# Shaping a minibinder against a 2Fe-2S domain

The surface our binder covers is a short, acidic helical stretch with exposed hydrophobic side chains, flanked by a cysteine-rich loop. It belongs to a 2Fe-2S iron-sulfur cluster binding domain-containing protein from Pseudomonadota.

Target sequence: MPTVVYVQPDGTREEIQVPVGYSVMEGATMNGIAGIEAECGGACSCATCHAYIDPAWADRLPEMEDIEDAMLDSANERRETSRLTCQISVTEELDGLTVTVVPPY

The binder has 75 residues and meets this surface with its first and third helices.

Starting sequence: SKEERKKYRRYRKFKRVLEKLKREAIENGASEEKIRMYEFLIAYLEEKYRLLKKLGLLHALPFVLREIFRIIMNN

Modelled complex:
Amino acid sequence: MPTVVYVQPDGTREEIQVPVGYSVMEGATMNGIAGIEAECGGACSCATCHAYIDPAWADRLPEMEDIEDAMLDSANERRETSRLTCQISVTEELDGLTVTVVPPY
Amino acid sequence: SKEERKKYRRYRKFKRVLEKLKREAIENGASEEKIRMYEFLIAYLEEKYRLLKKLGLLHALPFVLREIFRIIMNN
Repeated sequence: MPTVVYVQPDGTREEIQVPVGYSVMEGATMNGIAGIEAECGGACSCATCHAYIDPAWADRLPEMEDIEDAMLDSANERRETSRLTCQISVTEELDGLTVTVVPPY
Repeated sequence: SKEERKKYRRYRKFKRVLEKLKREAIENGASEEKIRMYEFLIAYLEEKYRLLKKLGLLHALPFVLREIFRIIMNN
């Protein structure tokens, strides 16, 4: 079962086993990871599942579709490493995938 | 205003992506139902943008974009 590493802005790392076929966002929400969808409370543009992908993993992900790119332009604090985690399906090849949670503010 | 221009740019970029998705769907022989979904979403986005701008509620634009995104992802 692949492991996804969710890094909080303060550097805290949370390692979660996520079954193949689930999205990175689903792994986070099912395990109560703060800052991905379930924790936004509606106070910001946190309707997104926005995270920064660790550069070591960026080239291993599927290419971003145009609709994801357009959604990210509406997200707060977009960076070159930004992805919507609902668009990343966990695979055996992504075991150890590391993402940093984007603050909801 | 500067904030209004930013909201317009985001609206326009998103609309262009929807138009591209519709063109690609046609080129790839997608079902008529899927093509009509894109036509509906483009019209929906245009109407919502016009309404939000008229009412001074452009800060709600991200909710409209999110709703459209969810419809696309579920179909």

Every structure and every shift in binding here comes from computation, not from measurement. Each variant is built on the best design so far, which we call the reference, and compared with it.

## 1. Y8R and L21Y

On binder helix 1, Y8 has no steady partner, while L21 rests on target I67. What is the likely effect of Y8R with L21Y?

Binding is predicted to improve, and both mutations enter the reference. R8 stays out of contact, but Y21 lies against target D66 and I67 and hydrogen-bonds to the latter's backbone. That combination of ring and hydroxyl probably explains the gain.

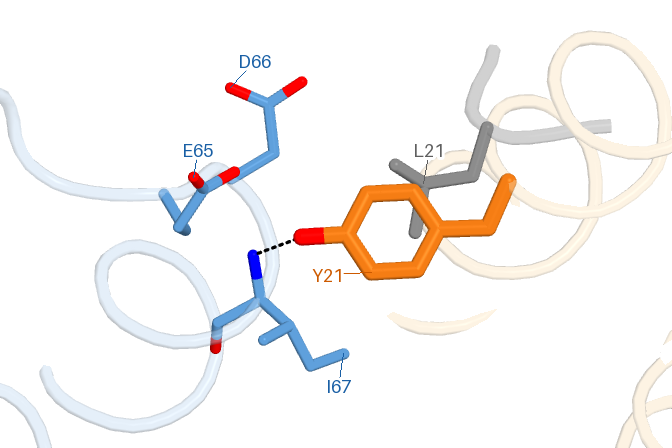
L21Y beside target E65, D66 and I67, with the old side chain gray, the new one orange and target residues blue. Dashes in these pictures mark polar contacts in a single prediction; a bond that most other predictions lack is treated as absent in the text.

## 2. R9N, Y21N, F63Y and R66I

Binder R9 is free, and Y21 holds target D66 and I67. On helix 3, F63 meets target A43 and C44, and R66 meets target C40. Do we keep or toss R9N, Y21N, F63Y and R66I?

Toss them: predicted binding is far worse. No reliable pose emerges, so contacts cannot tell us why, though losing the ring at 21 is one suspect.

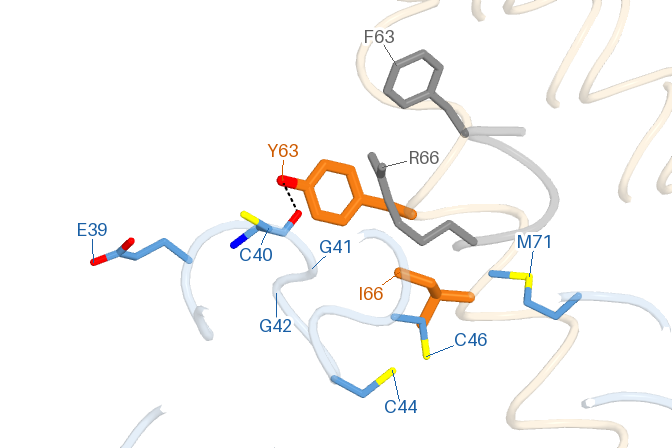
R66I and F63Y near target C40, C44, C46 and M71.

## 3. V17L and F63E

Binder V17 sits on target D66 and I67, and F63 on target A43 and C44. Would V17L with F63E mature affinity?

No, computed affinity erodes sharply, and the reference stands. The binder cannot be placed with confidence. Leucine may crowd a snug site, or glutamate may be unwelcome near an acidic surface.

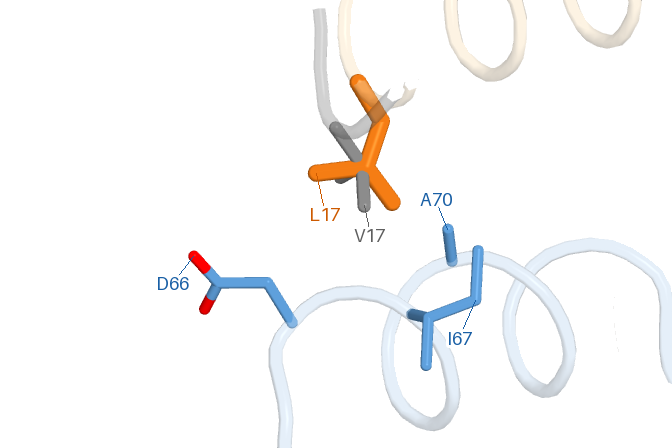
V17L beside target D66, I67 and A70.

## 4. K13R, Y21W, I72M and M73Y

Binder K13 forms salt bridges with target D69 and D73. Y21 and I72 both contact target I67, while M73 grazes target I67 and Q87. What should we expect from K13R, Y21W, I72M and M73Y?

A large loss in binding is predicted, so none is kept. There is no trustworthy pose to inspect, but several larger side chains may overfill the interface.

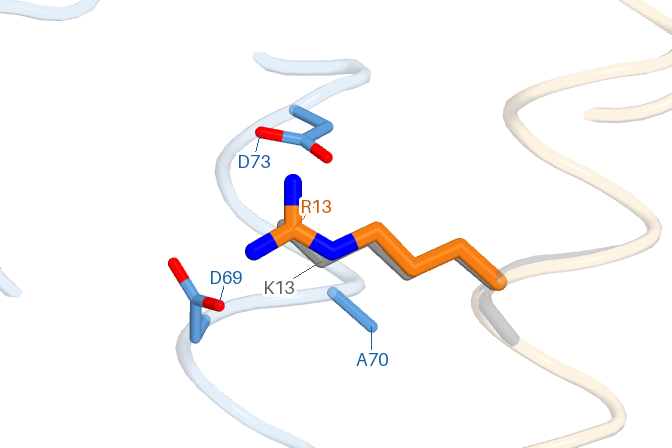
K13R, overlaid on the reference pose, near target D69, A70 and D73.

## 5. Y21H and R66V

Binder Y21 bonds to the backbone of target I67, and R66 leans on target C40. Are Y21H and R66V worth keeping?

No, modelled binding worsens. H21 hydrogen-bonds to target D66 but gives up tyrosine's packing and backbone bond. V66 finds target C46 and M71, and binder R70 reaches target A38 and E39, apparently without making up the difference.

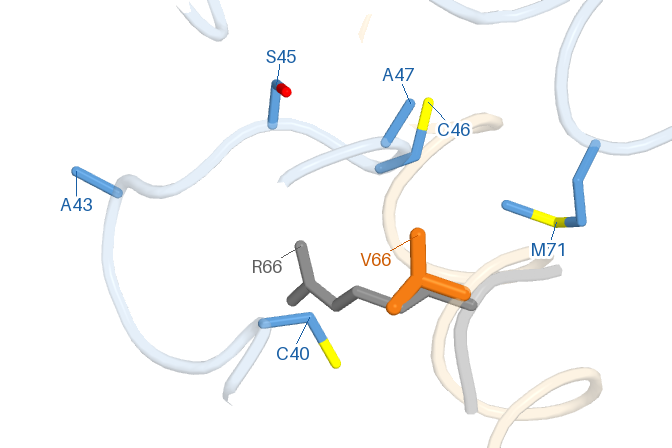
R66V among target C40, C46 and M71.

## 6. R9E and F14Y

Binder R9 makes no lasting contact, whereas F14 nestles against target I67, A70 and M71. Do R9E and F14Y count as affinity maturation?

No, predicted affinity falls, and we drop both. E9 remains free, while Y14 leaves target I67 and M71 and hydrogen-bonds to target D73. The pose shifts, and binder K20 loses its salt bridge to target D66. The hydroxyl may draw the ring out of its hydrophobic seat.

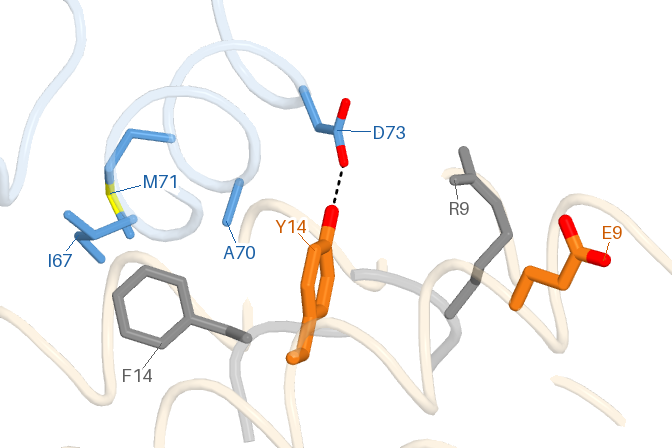
F14Y and R9E with target I67, A70, M71 and D73.

## 7. K13R and K20M

Binder K13 pairs with target D69 and D73, close to the positive target R78, and K20 pairs with target D66. How is binding likely to respond to K13R with K20M?

The prediction is a steep loss, so both lysines stay. No dependable pose is found. Methionine cannot form a salt bridge, and the bulkier arginine may sit poorly beside target R78.

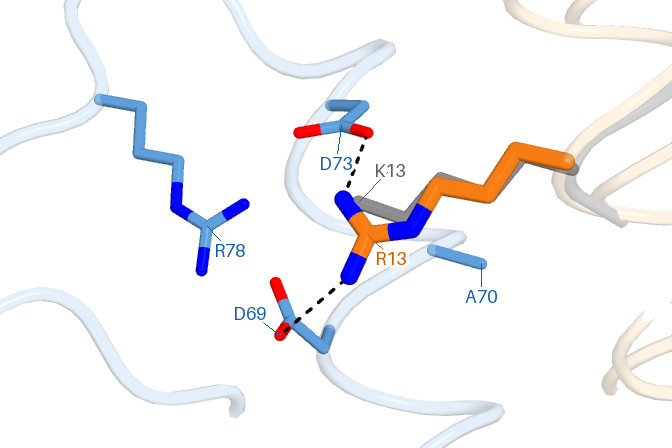
K13R near target D69, D73 and R78.

## 8. V17T and F69W

Binder V17 touches target D66 and I67, while F69 fills a patch formed by target C46, I67, M71, L84 and Q87. V17T and F69W: keep or toss?

Toss, since computed binding is much weaker. With the pose uncertain, we can only infer that tryptophan is too large or threonine too polar.

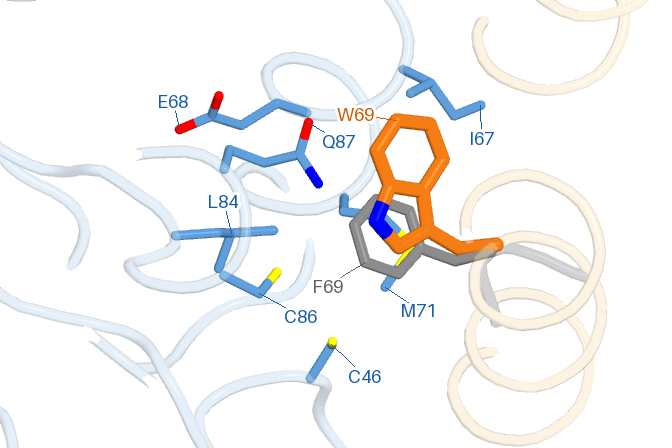
F69W, overlaid on the reference pose, among target I67, M71, L84 and Q87.

## 9. F63Y and R70P

Binder F63 rests on target A43 and C44, and R70 has no steady partner. Would F63Y with R70P raise affinity?

No, predicted affinity stays about flat, and the reference is unchanged. Y63 loses steady contact, P70 brushes target A43 and C44, and binder L65 settles on target M71. Those loop contacts of F63 seem dispensable.

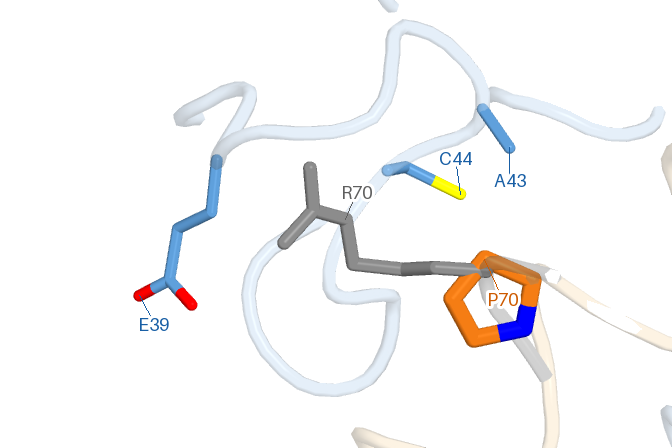
R70P near target E39, A43 and C44.

## 10. F14L and R66Y

Binder F14 covers target I67, A70 and M71, and R66 touches target C40. What are F14L and R66Y likely to do?

They are predicted to weaken binding greatly, and are discarded. Y66 spreads over target C40, C46 and M71, but L14 only skims target I67 and A70, and binder F69 loses target Q87. Leucine may be too small to replace the ring, though Y66 could share the blame.

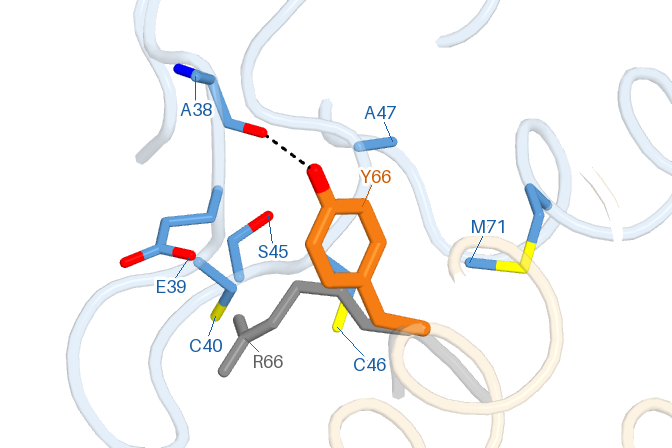
R66Y beside target C40, C46 and M71.

## 11. Y21L and F69Y

Binder Y21 grips target D66 and I67, and F69 occupies the patch around target M71 and L84. Should we keep Y21L and F69Y?

No, modelled binding declines. Y69 stays in the patch and hydrogen-bonds to target Q87, while L21 retains only its packing against target I67. The new bond probably fails to repay what is lost at 21.

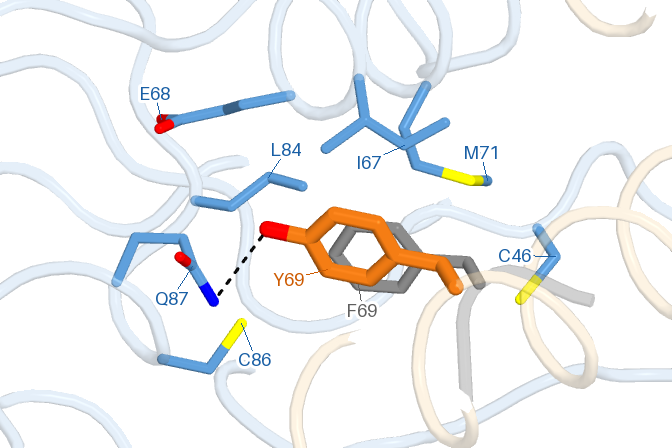
F69Y among target I67, M71, L84, C86 and Q87.

## 12. R10I and F63Y

Binder R10 lies on target D73 and bonds to its backbone, while F63 meets target A43 and C44. Is R10I with F63Y an affinity-maturing step?

Yes, predicted affinity rises, and this becomes the reference. I10 covers target D73 and S74, and Y63 moves to target C46. Binder P62, L65 and R66 gain target S74, M71 and C46, respectively. Broader packing may outweigh the lost hydrogen bond, though neither mutation is tested alone.

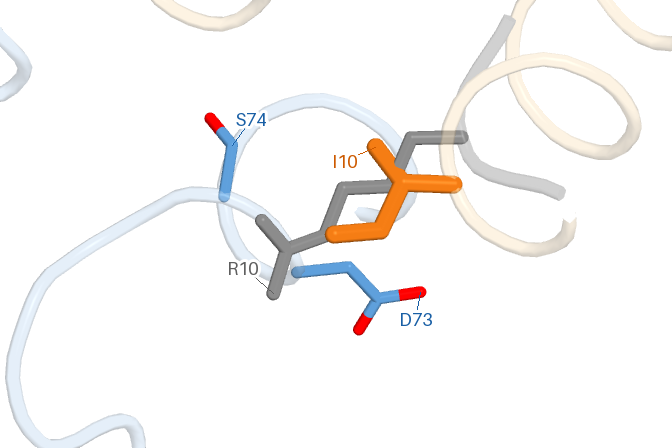
R10I beside target D73 and S74.

## 13. K54R, Y63S, R66M and I72V

Binder K54, on helix 2, is out of contact. Y63 touches target C46, R66 touches target C46 and M71, and I72 touches target I67. What is the likely effect of K54R, Y63S, R66M and I72V?

A gain in binding is predicted, and all four join the reference. R54 remains free, S63 and V72 make only glancing contact, and M66 keeps arginine's partners. Binder L18, F69 and R70 pick up target I67, E68 and the A38 backbone, respectively, though F69 leaves target C86. Uncharged methionine plausibly suits its sulfur-containing neighbours, and the smaller side chains may let the helices settle.

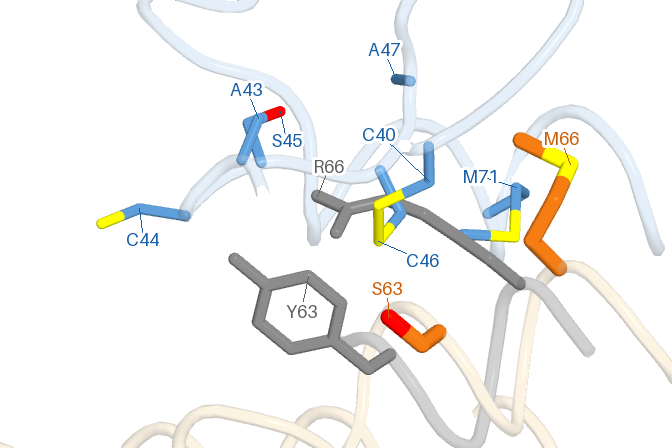
R66M and Y63S near target C40, C46 and M71.

## 14. V17L, P62I, L65I and F69Y

Binder V17 meets target D66 and I67, P62 meets target C46 and S74, and L65 and F69 share target M71. Do we keep or toss V17L, P62I, L65I and F69Y?

Toss: computed binding drops heavily, with no convincing pose. V17L and F69Y each recur in a losing variant, which suggests, without proving, that their sites have little spare room.

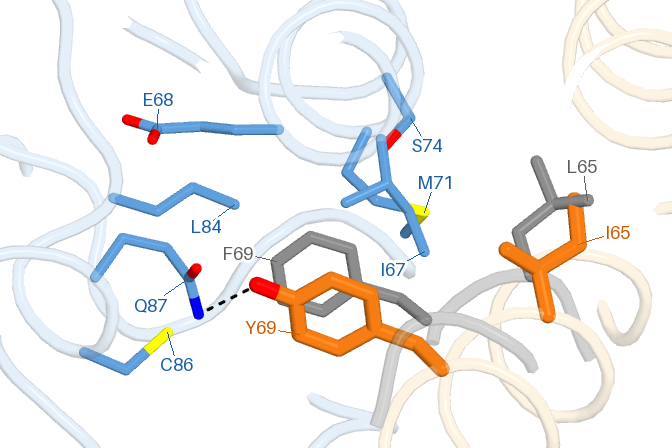
F69Y and L65I near target I67, M71, S74 and Q87.

## 15. F14W, L65Q, M66F and M73L

Binder F14, L65 and M66 surround target M71, while M73 lies on target I67 and Q87. Would F14W, L65Q, M66F and M73L mature affinity?

No, modelled affinity erodes, and the reference holds. W14 bonds to the backbone of target A70, and Q65 to target S74. However, F66 leaves target M71 for the loop, and binder L73 and L18 both lose target I67. Hydrophobic packing may matter more here than added hydrogen bonds.

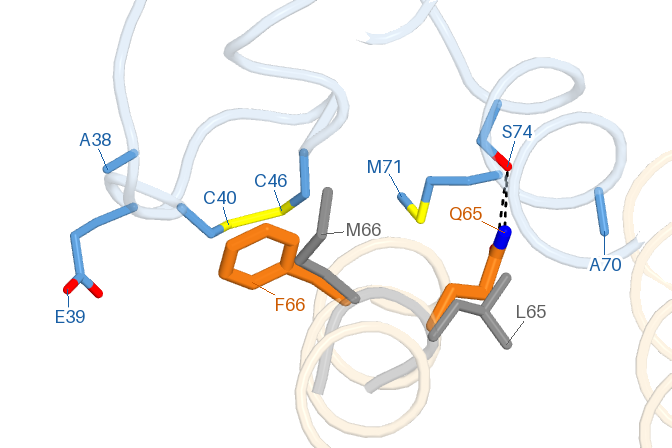
M66F and L65Q near target E39, C40, C46, M71 and S74.

## 16. K20E, Y21F, S63A and M73Y

Binder K20 pairs with target D66, and Y21 bonds to the backbone of target D66 and I67. S63 grazes target C40 and C46, and M73 contacts target I67 and Q87. What do we expect of K20E, Y21F, S63A and M73Y?

The predicted loss in binding is large, and none is kept. No reliable pose shows the cause, but glutamate could repel target D66, and phenylalanine lacks the bonding hydroxyl.

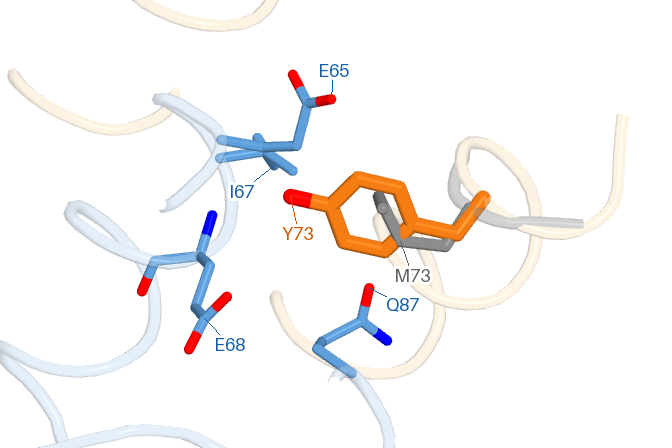
M73Y, overlaid on the reference pose, near target E65, I67, E68 and Q87.

## 17. Y21V and R70L

Binder Y21 bonds to the target backbone at D66 and I67, as binder R70 does at target A38. Do Y21V and R70L deserve a place?

No, predicted binding worsens. Neither new residue holds a steady contact, and binder L18 loses target I67, although V17 gains target A70. Removing both backbone anchors is the probable cost.

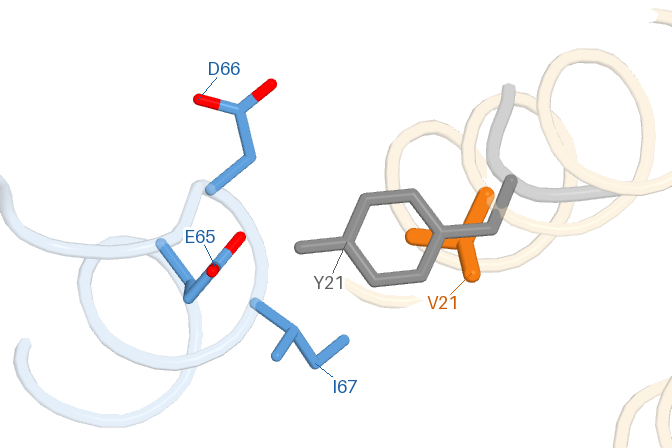
Y21V beside target E65, D66 and I67.

## What the target asks of a binder

The best design is variant 13, which carries Y8R, R10I, L21Y, K54R, F63S, R66M and I72V relative to the start. It is predicted to bind far better than the starting design, through a confidently modelled interface.

Final sequence: SKEERKKRRIYRKFKRVLEKYKREAIENGASEEKIRMYEFLIAYLEEKYRLLKRLGLLHALPSVLMEIFRIVMNN

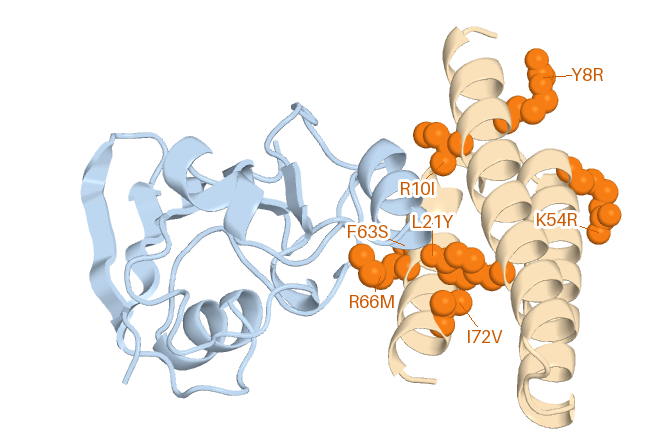
The final complex, with the target pale blue, the binder pale orange and side chains that differ from the start as orange spheres.

The predictions favor hydrophobic cover for target I67 and M71: phenylalanine at binder positions 14 and 69, a compact V17, leucine at 18 and 65, and methionine at 66 and 73. Binder I10 and P62 extend that cover to target S74. At the rim, they favor binder K13 and K20 facing the target's aspartates, with Y21 and R70 bonding to its backbone. Binder position 63 can be small.

They disfavor replacing binder Y21, resizing the two phenylalanines or giving them hydroxyls, and removing or reversing the charge at 20. Because the mutations always come in groups, each of these preferences remains an inference.